The surface covered by the binder was mostly helical and rich in aspartate and glutamate, with tyrosine, phenylalanine, isoleucine and leucine side chains among the charges. It belonged to a co-chaperone DjlA N-terminal domain-containing protein from a Marinimicrobia bacterium.

Target sequence: MNNKTDSNQTQLAAACILLSVADADEILEDQELITIGEILQEFFSIDESSVKSLMQHAQEEWKNSTGLFQFGTQLNQYFSHDDKLDFISCVFEVAYADGKLHYLEHHAVKKIANILHLEKNELISAKAEIENYLD

Starting minibinder, 81 residues: SLRERFARARAEVEAALERRLAKIGDEKERFRTRRLVKRYLNMVEEAIDNPEGAEQLRRYGLDMDGNWLEEAARRIRRKFQ

Here is the predicted structure of the unmutated complex.
């Protein structure tokens, strides 16, 4: 496991990727920010003050970013494959936050999955997970 | 109202979720379980107000008639029994 400094950069990269999905249509809603914060707090097991600071930093970093590749590189370096599967499910959760999956959000999810080197069947399984849960 | 019925059903499902999570020792399993249930509840809630959300629910075999909300809540609670 990496040191605290590496963990902060990994948390920042994850937050920026989630923000990119929420911001895909260039309208970032308060409910999406709340959902992203909850995900980060639970995924990384960090307290509320830490996630508030992380969200502020990530929003600034995303505003200044021109792409996702550097964030994906950070996650690829430090996430296990299981972490990536858990994370792509969170990406889908953010994409579905308003109950619909728009073309731009769908495209962003596929791009993120590709950057993380997830297999097509793994992405299909993550999307179908909720249907199987109800059976 | 439909929104009030959903709020009641959601509260029951979330209480059942927390009881189940208290029995799960594995942090990742607790995380996965919580996010799955909340994601599904959010989809159902959006279907109350949004035709596109309702269309997505129809793909899962759920419909906007008067029983789908209670049925969805029942299915989720059954997973935790």
């Amino acid at each position: 496991m990496n040191n605290k400094t590496d963990s902060n950069q990994t948390q920042l990269a994850a937050a920026c990727i989630l923000l990119s999905v929420a911001d895909a249509d260039e309208i970032l809603e308060d409910q999406e920010l709340i959902t992203i914060g909850e995900i980060l707090q639970e995924f990384f097991s960090i307290d509320e003050s830490s996630v508030k600071s992380l969200m502020q930093h990530a929003q600034e970093e995303w505003k200044n970013s021109t792409g996702l590749f550097q964030f994906g590189t950070q996650l690829n370096q430090y996430f296990s494959h299981d972490d990536k599967l858990d994370f792509i499910s969170c990406v889908f959760e953010v994409a579905y936050a308003d109950g619909k999956l728009h073309y731009l959000e769908h495209h962003a999810v596929k791009k993120i999955a590709n950057i993380l080197h997830l297999e097509k069947n793994e992405l299909i399984s993550a999307k179908a997970e909720i249907e199987n849960y109800l059976d | 109202s439909l929104r009030e019925r959903f709020a009641r059903a959601r509260a029951e499902v979330e209480a059942a979720l927390e009881r189940r999570l208290a029995k799960i020792g594995d942090e990742k399993e607790r995380f996965r379980t919580r996010r799955l249930v909340k994601r599904y509840l959010n989809m159902v809630e959006e279907a109350i107000d949004n035709p596109e959300g309702a269309e997505q629910l129809r793909r899962y075999g759920l419909d906007m008639d008067g029983n789908w909300l209670e049925e969805a809540a029942r299915r989720i609670r059954r997973k935790f029994q």

All structures and outcomes here were computed predictions, untested by experiment. Each step made replacements in the binder and was compared with the current lead, initially the starting design.

## Step 1: positions 31 and 75

F to G at position 31 (helix 2), with R to M at position 75 (helix 4), was predicted to be deleterious. Neither design could be placed reliably on the target, so contacts offered no explanation.

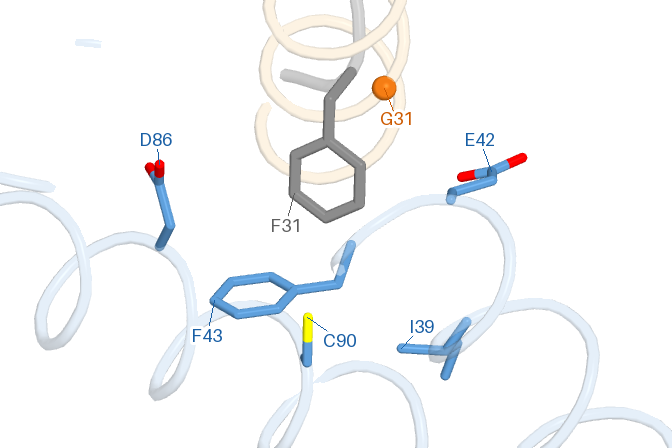
F to G at position 31 near target I39, E42, F43 and C90, with the old side chain gray, the new one orange and target residues blue. Dashes in these pictures mark polar contacts in a single prediction; the description keeps to bonds found in a majority of the models.

## Step 2: positions 36 and 79

The prediction was neutral for L to R at position 36 (helix 2) and K to L at position 79 (helix 4). Placement remained uncertain, and the starting design stayed the current lead.

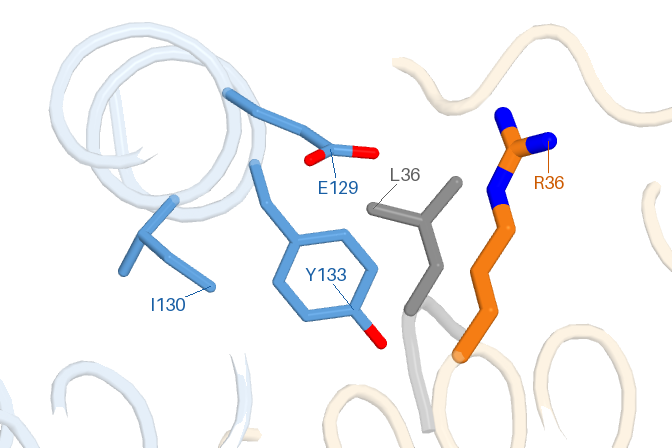
L to R at position 36 beside target E129, I130 and Y133.

## Step 3: positions 35 and 56

R to P at position 35 (helix 2) and Q to G at position 56 (helix 3) were together predicted to be deleterious. There were no dependable contacts to compare, but proline and glycine both tend to destabilize helices.

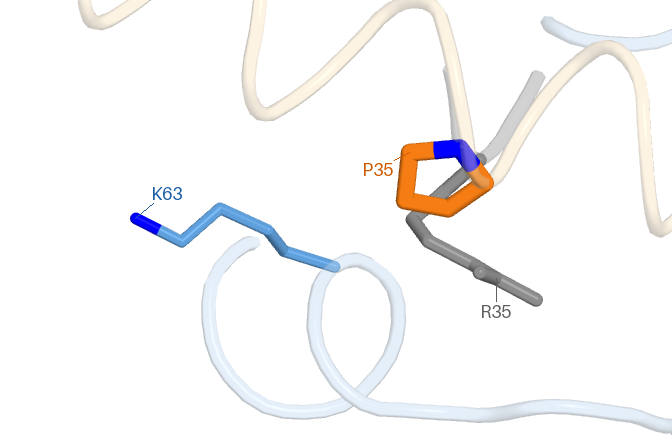
R to P at position 35 near target K63, with the old binder superimposed on the new pose.

## Step 4: positions 46 and 60

E to L at position 46 (helix 2), with Y to K at position 60 (helix 3), was predicted to be strongly beneficial. The binder now had a defined placement. L46 rested against target D98, while K60 formed a salt bridge with target D135, hydrogen-bonded to the backbone of E131 and touched L134.

Removing a negative charge and adding a positive one plausibly suited this acidic surface, although their contributions could not be separated. Both were carried forward.

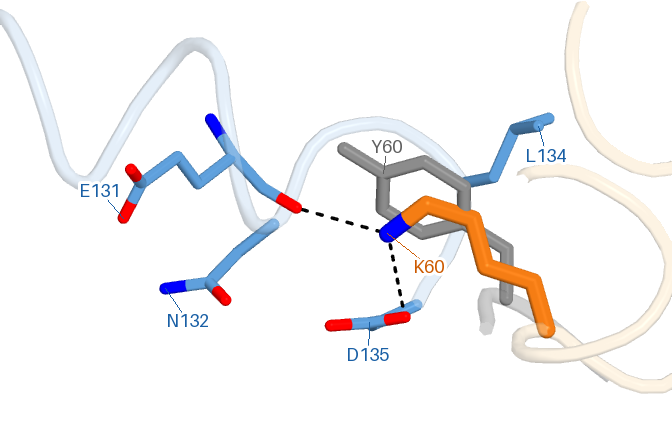
Y to K at position 60 near target E131, L134 and D135, with the old binder superimposed on the new pose.

## Step 5: positions 32 and 79

A strongly deleterious effect was predicted for R to P at position 32 (helix 2) with K to R at position 79. R32 had formed salt bridges with target D82 and D86, whereas K79 had only grazed the target's C-terminal residues. The variant had no reliable placement, possibly because proline removed those bridges and disturbed the helix.

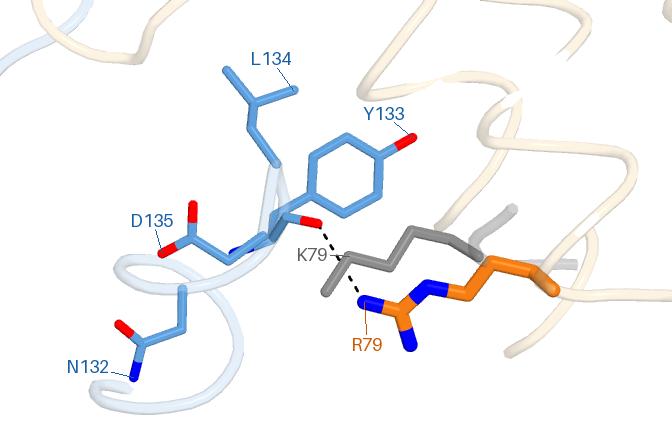
K to R at position 79 beside target N132, Y133, L134 and D135.

## Step 6: positions 40 and 57

Y to W at position 40 (helix 2), with L to F at position 57 (helix 3), was predicted to be neutral. Y40 had lain against target Y133 and L134, and W40 kept only Y133. F57 reached both, where L57 had just brushed L134. The gain and loss may have cancelled, and the current lead stood.

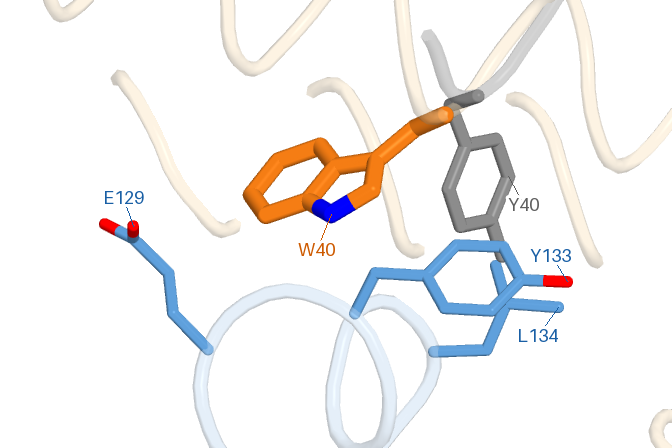
Y to W at position 40 near target E129, Y133 and L134.

## Step 7: positions 34 and 75

Combining R to L at position 34 (helix 2) with R to Y at position 75 was predicted to be highly deleterious. R34 had leaned on target E42, and R75 had lightly touched target L134. The variant could no longer be placed with confidence, perhaps because it offered less positive charge to an acidic target.

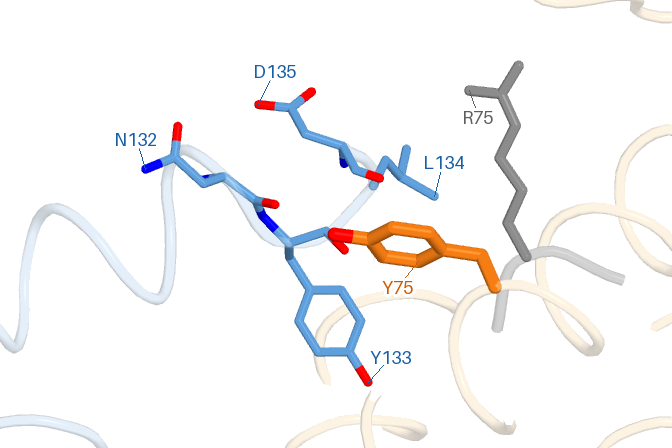
R to Y at position 75 near target Y133, L134 and D135, with the variant superimposed on the earlier pose.

## Step 8: positions 39 and 40

In helix 2, R to Y at position 39 with Y to W at position 40 was predicted to be highly beneficial. Y39 gave up the arginine's salt bridge with target E93 but still lay against E93 and I130, and it added packing and a backbone hydrogen bond with target Y96. W40 retained target Y133 and L134, reached E131 and hydrogen-bonded to the backbone of I130. Binder L36, V37 and K79 also gained packing, while R32 lost its bridge to target D82.

W40 had been part of a neutral pair in step 6, which suggested that Y39, or the combination, mattered. Both entered the current lead.

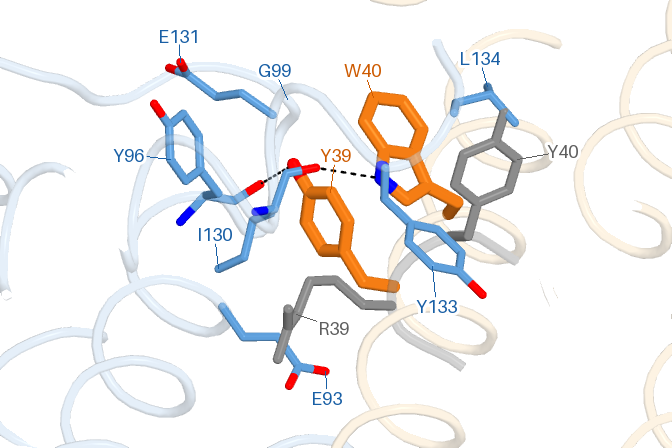
R to Y at position 39 and Y to W at position 40 among target E93, Y96, I130, Y133 and L134.

## Step 9: positions 35 and 36

R to M at position 35 and L to R at position 36 made a pair predicted to be strongly deleterious. R35 had formed salt bridges with target E38, E42 and E93, and L36 had sat against target E129, I130 and Y133. Uncharged methionine could not replace those bridges, a likely reason the variant lacked a settled placement.

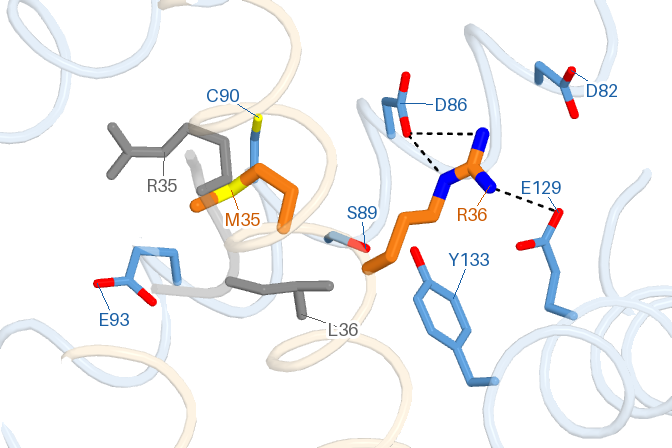
R to M at position 35 and L to R at position 36 near target D86, E93, E129 and Y133.

## Step 10: positions 37 and 76

The prediction was strongly deleterious for V to W at position 37 (helix 2) with I to L at position 76 (helix 4). Local contacts did not explain it: position 37 still met target Y133, and L76 added Y133 to its contact with target L134. Elsewhere, binder R34 replaced K38 in bridging to target E42, Y39 lost its hydrogen bond to target Y96, and Q56 left target G99. The new shapes may have strained the wider fit.

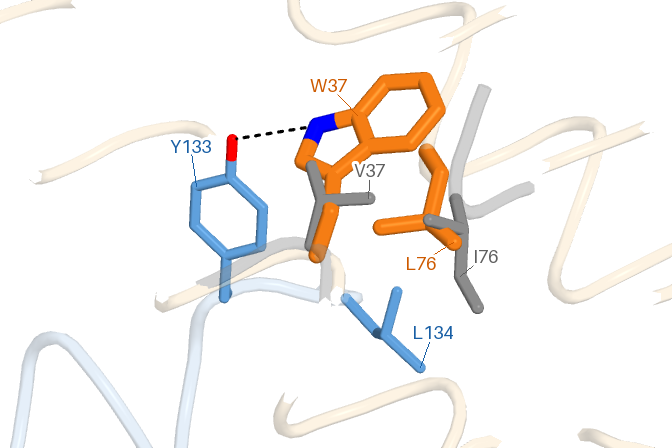
I to L at position 76 and V to W at position 37 beside target Y133 and L134.

## Step 11: positions 36 and 40

L to Y at position 36, with W to A at position 40, was predicted to be beneficial. Y36 kept the leucine's contacts with target E129, I130 and Y133. A40 lost the tryptophan's hydrogen bond and only skimmed target Y133 and L134.

The binder shifted, bringing K28 and R32 into salt bridges with target D82, and Y39 against target F92. It gave up the bridges from R35 to target E38 and from K38 to target E42, along with Y39's hydrogen bond to target Y96. Redistributing bulk may have seated helix 2 better overall. Both replacements were kept.

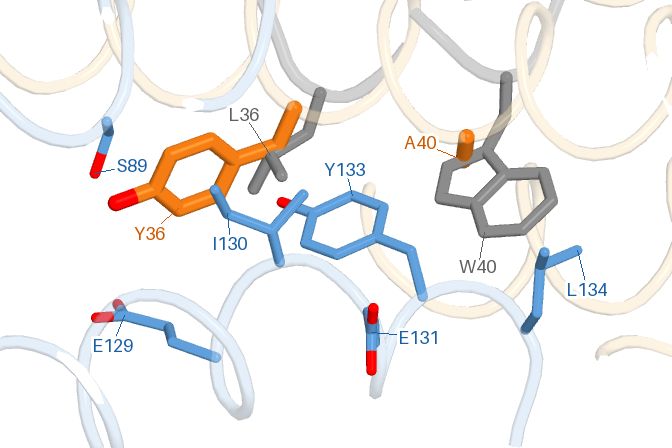
L to Y at position 36 and W to A at position 40 near target E129, I130, Y133 and L134.

## Step 12: positions 36 and 56

A neutral outcome was predicted for Y to K at position 36 with Q to E at position 56. K36 preserved the tyrosine's packing partners and added a salt bridge with target E129. E56 kept the hydrogen bond to target Y96 but lost contact with L101 and sat near the like-charged E131. Attraction and repulsion may have balanced, and neither replacement was retained.

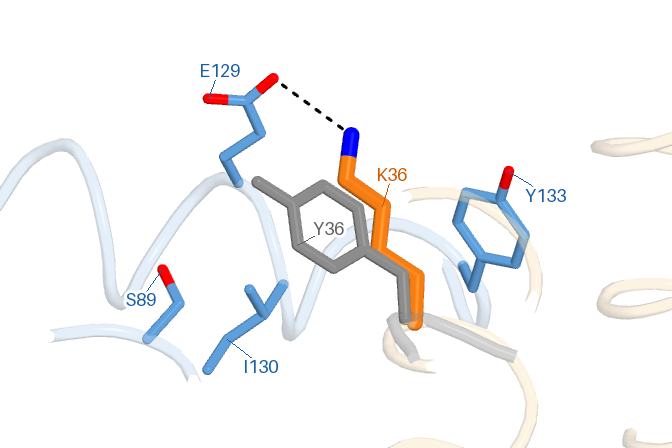
Y to K at position 36 beside target E129, I130 and Y133.

## Step 13: positions 28 and 46

K to I at position 28 (helix 2), with L to R at position 46, was predicted to be deleterious. K28 had bridged to target D82, D83 and D86, whereas I28 scarcely reached D86. R46 traded the leucine's packing against target Y96 and L101 for contact with D98, including a backbone hydrogen bond. The binder moved, and contacts gained elsewhere apparently did not compensate.

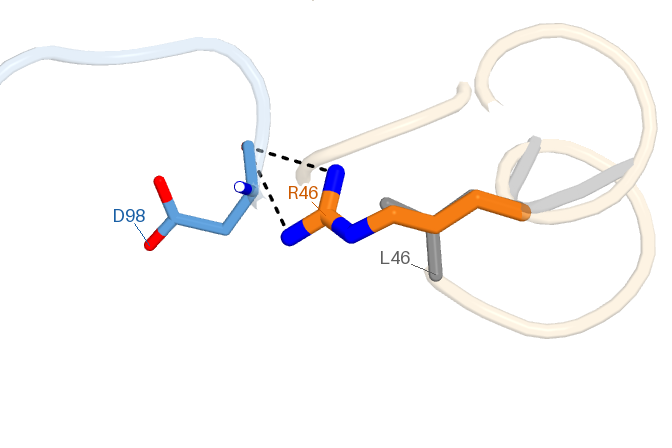
L to R at position 46 near target D98, with the old binder superimposed on the new pose.

## Step 14: positions 50 and 79

Pairing N to D at position 50, in a loop, with K to R at position 79 was predicted to be deleterious. Position 50 stayed at the fringe of target L101. R79 kept contact with target Y133 but lost the lysine's packing and backbone hydrogen bond with N132. That loss or the added negative charge could have been responsible.

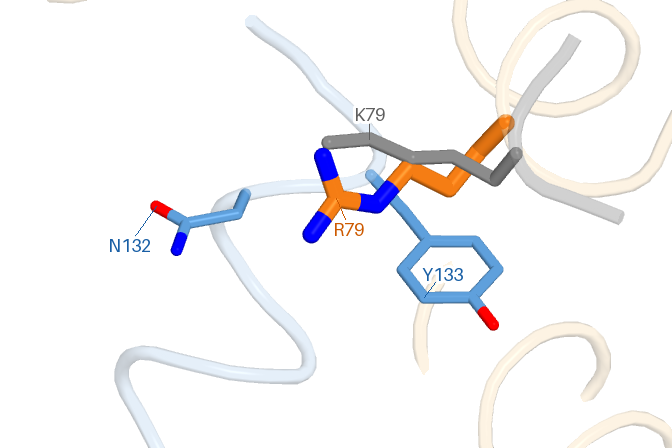
K to R at position 79 beside target N132 and Y133.

## Step 15: positions 56 and 76

For Q to L at position 56 with I to T at position 76, the predicted effect was highly deleterious. Q56 had hydrogen-bonded to target Y96, and I76 had nestled against target Y133 and L134. Leucine's side chain could not form that bond and threonine offered less nonpolar surface, so either might explain why placement became uncertain.

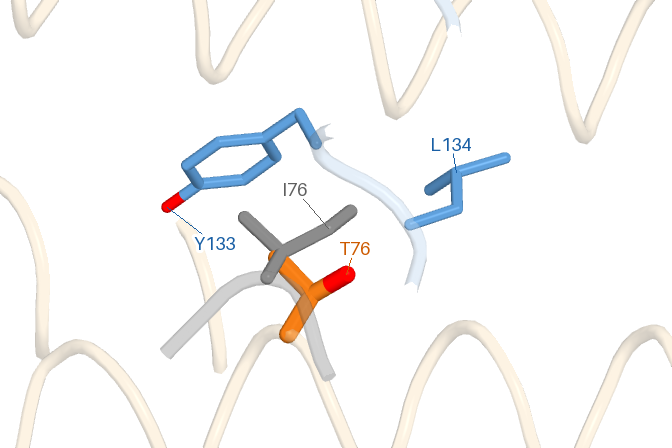
I to T at position 76 near target Y133 and L134.

## Step 16: positions 27 and 76

E to L at position 27 (helix 2), with I to V at position 76, was predicted to be neutral. L27 lost the hydrogen bond to target S45. V76 stopped packing against target Y133 but kept their backbone hydrogen bond and its contact with L134. The losses appeared tolerable, and the current lead was unchanged.

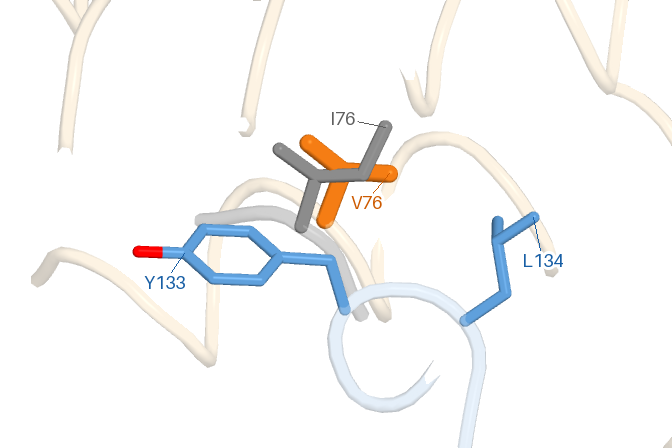
I to V at position 76 beside target Y133 and L134.

## Step 17: positions 36 and 53

Y to V at position 36 and G to L at position 53 (helix 3) were jointly predicted to be strongly deleterious. V36 no longer reached target E129, and L53 lost the glycine's faint contact with target L101. Binder K28 and R32 lost their bridges to target D82, and Y39 its hydrogen bond to target Y103. Less bulk at 36, or more at 53, may have unsettled the interface.

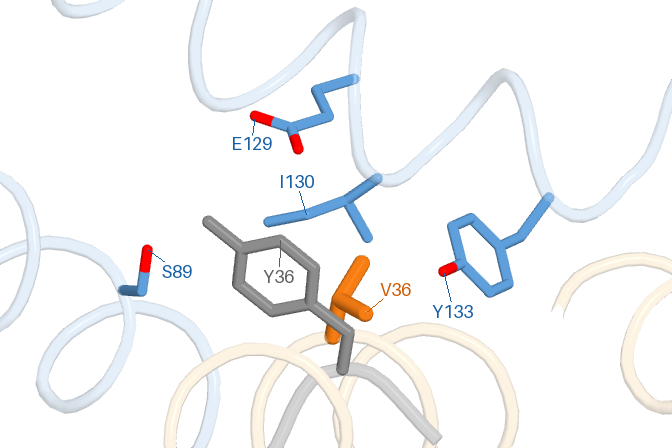
Y to V at position 36 near target E129, I130 and Y133.

## The best design and what the predictions favored

The variant from step 11 ranked best, far above the start, and had a confidently predicted interface. It differed from the start by Y36, Y39, A40, L46 and K60.

Final sequence: SLRERFARARAEVEAALERRLAKIGDEKERFRTRRYVKYALNMVELAIDNPEGAEQLRRKGLDMDGNWLEEAARRIRRKFQ

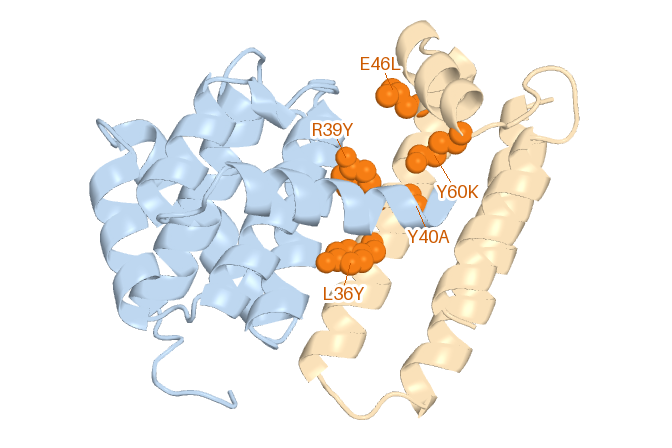
The final complex, with the target pale blue, the binder pale orange and side chains differing from the start as orange spheres.

Because replacements came in pairs, preferences at single positions were inferences. The predictions favored positive side chains facing the target's acids: binder K28 and R32 at target D82 and D86, R34 at E42, R35 at E42 and E93, and K60 at D135.

They also favored aromatic and nonpolar packing. Binder F31 covered target F43 and C90, Y39 lay among target F92, Y96, Y103 and I130, and L46 met target Y96 and L101. Position 36 accepted tyrosine or lysine, both long enough to reach target E129, and alanine sufficed at 40 alongside them. Position 76 suited isoleucine or valine against target L134. Hydrogen bonds from binder Q56 to target Y96 and from K79 to target N132 supplemented this packing.

The changes to avoid, judging by the pairs predicted to be deleterious, were proline in helix 2, removal of the positive charges at 28, 32, 34 or 35, extra bulk at 37 or 53, valine at 36, arginine at 46 or 79, and threonine at 76.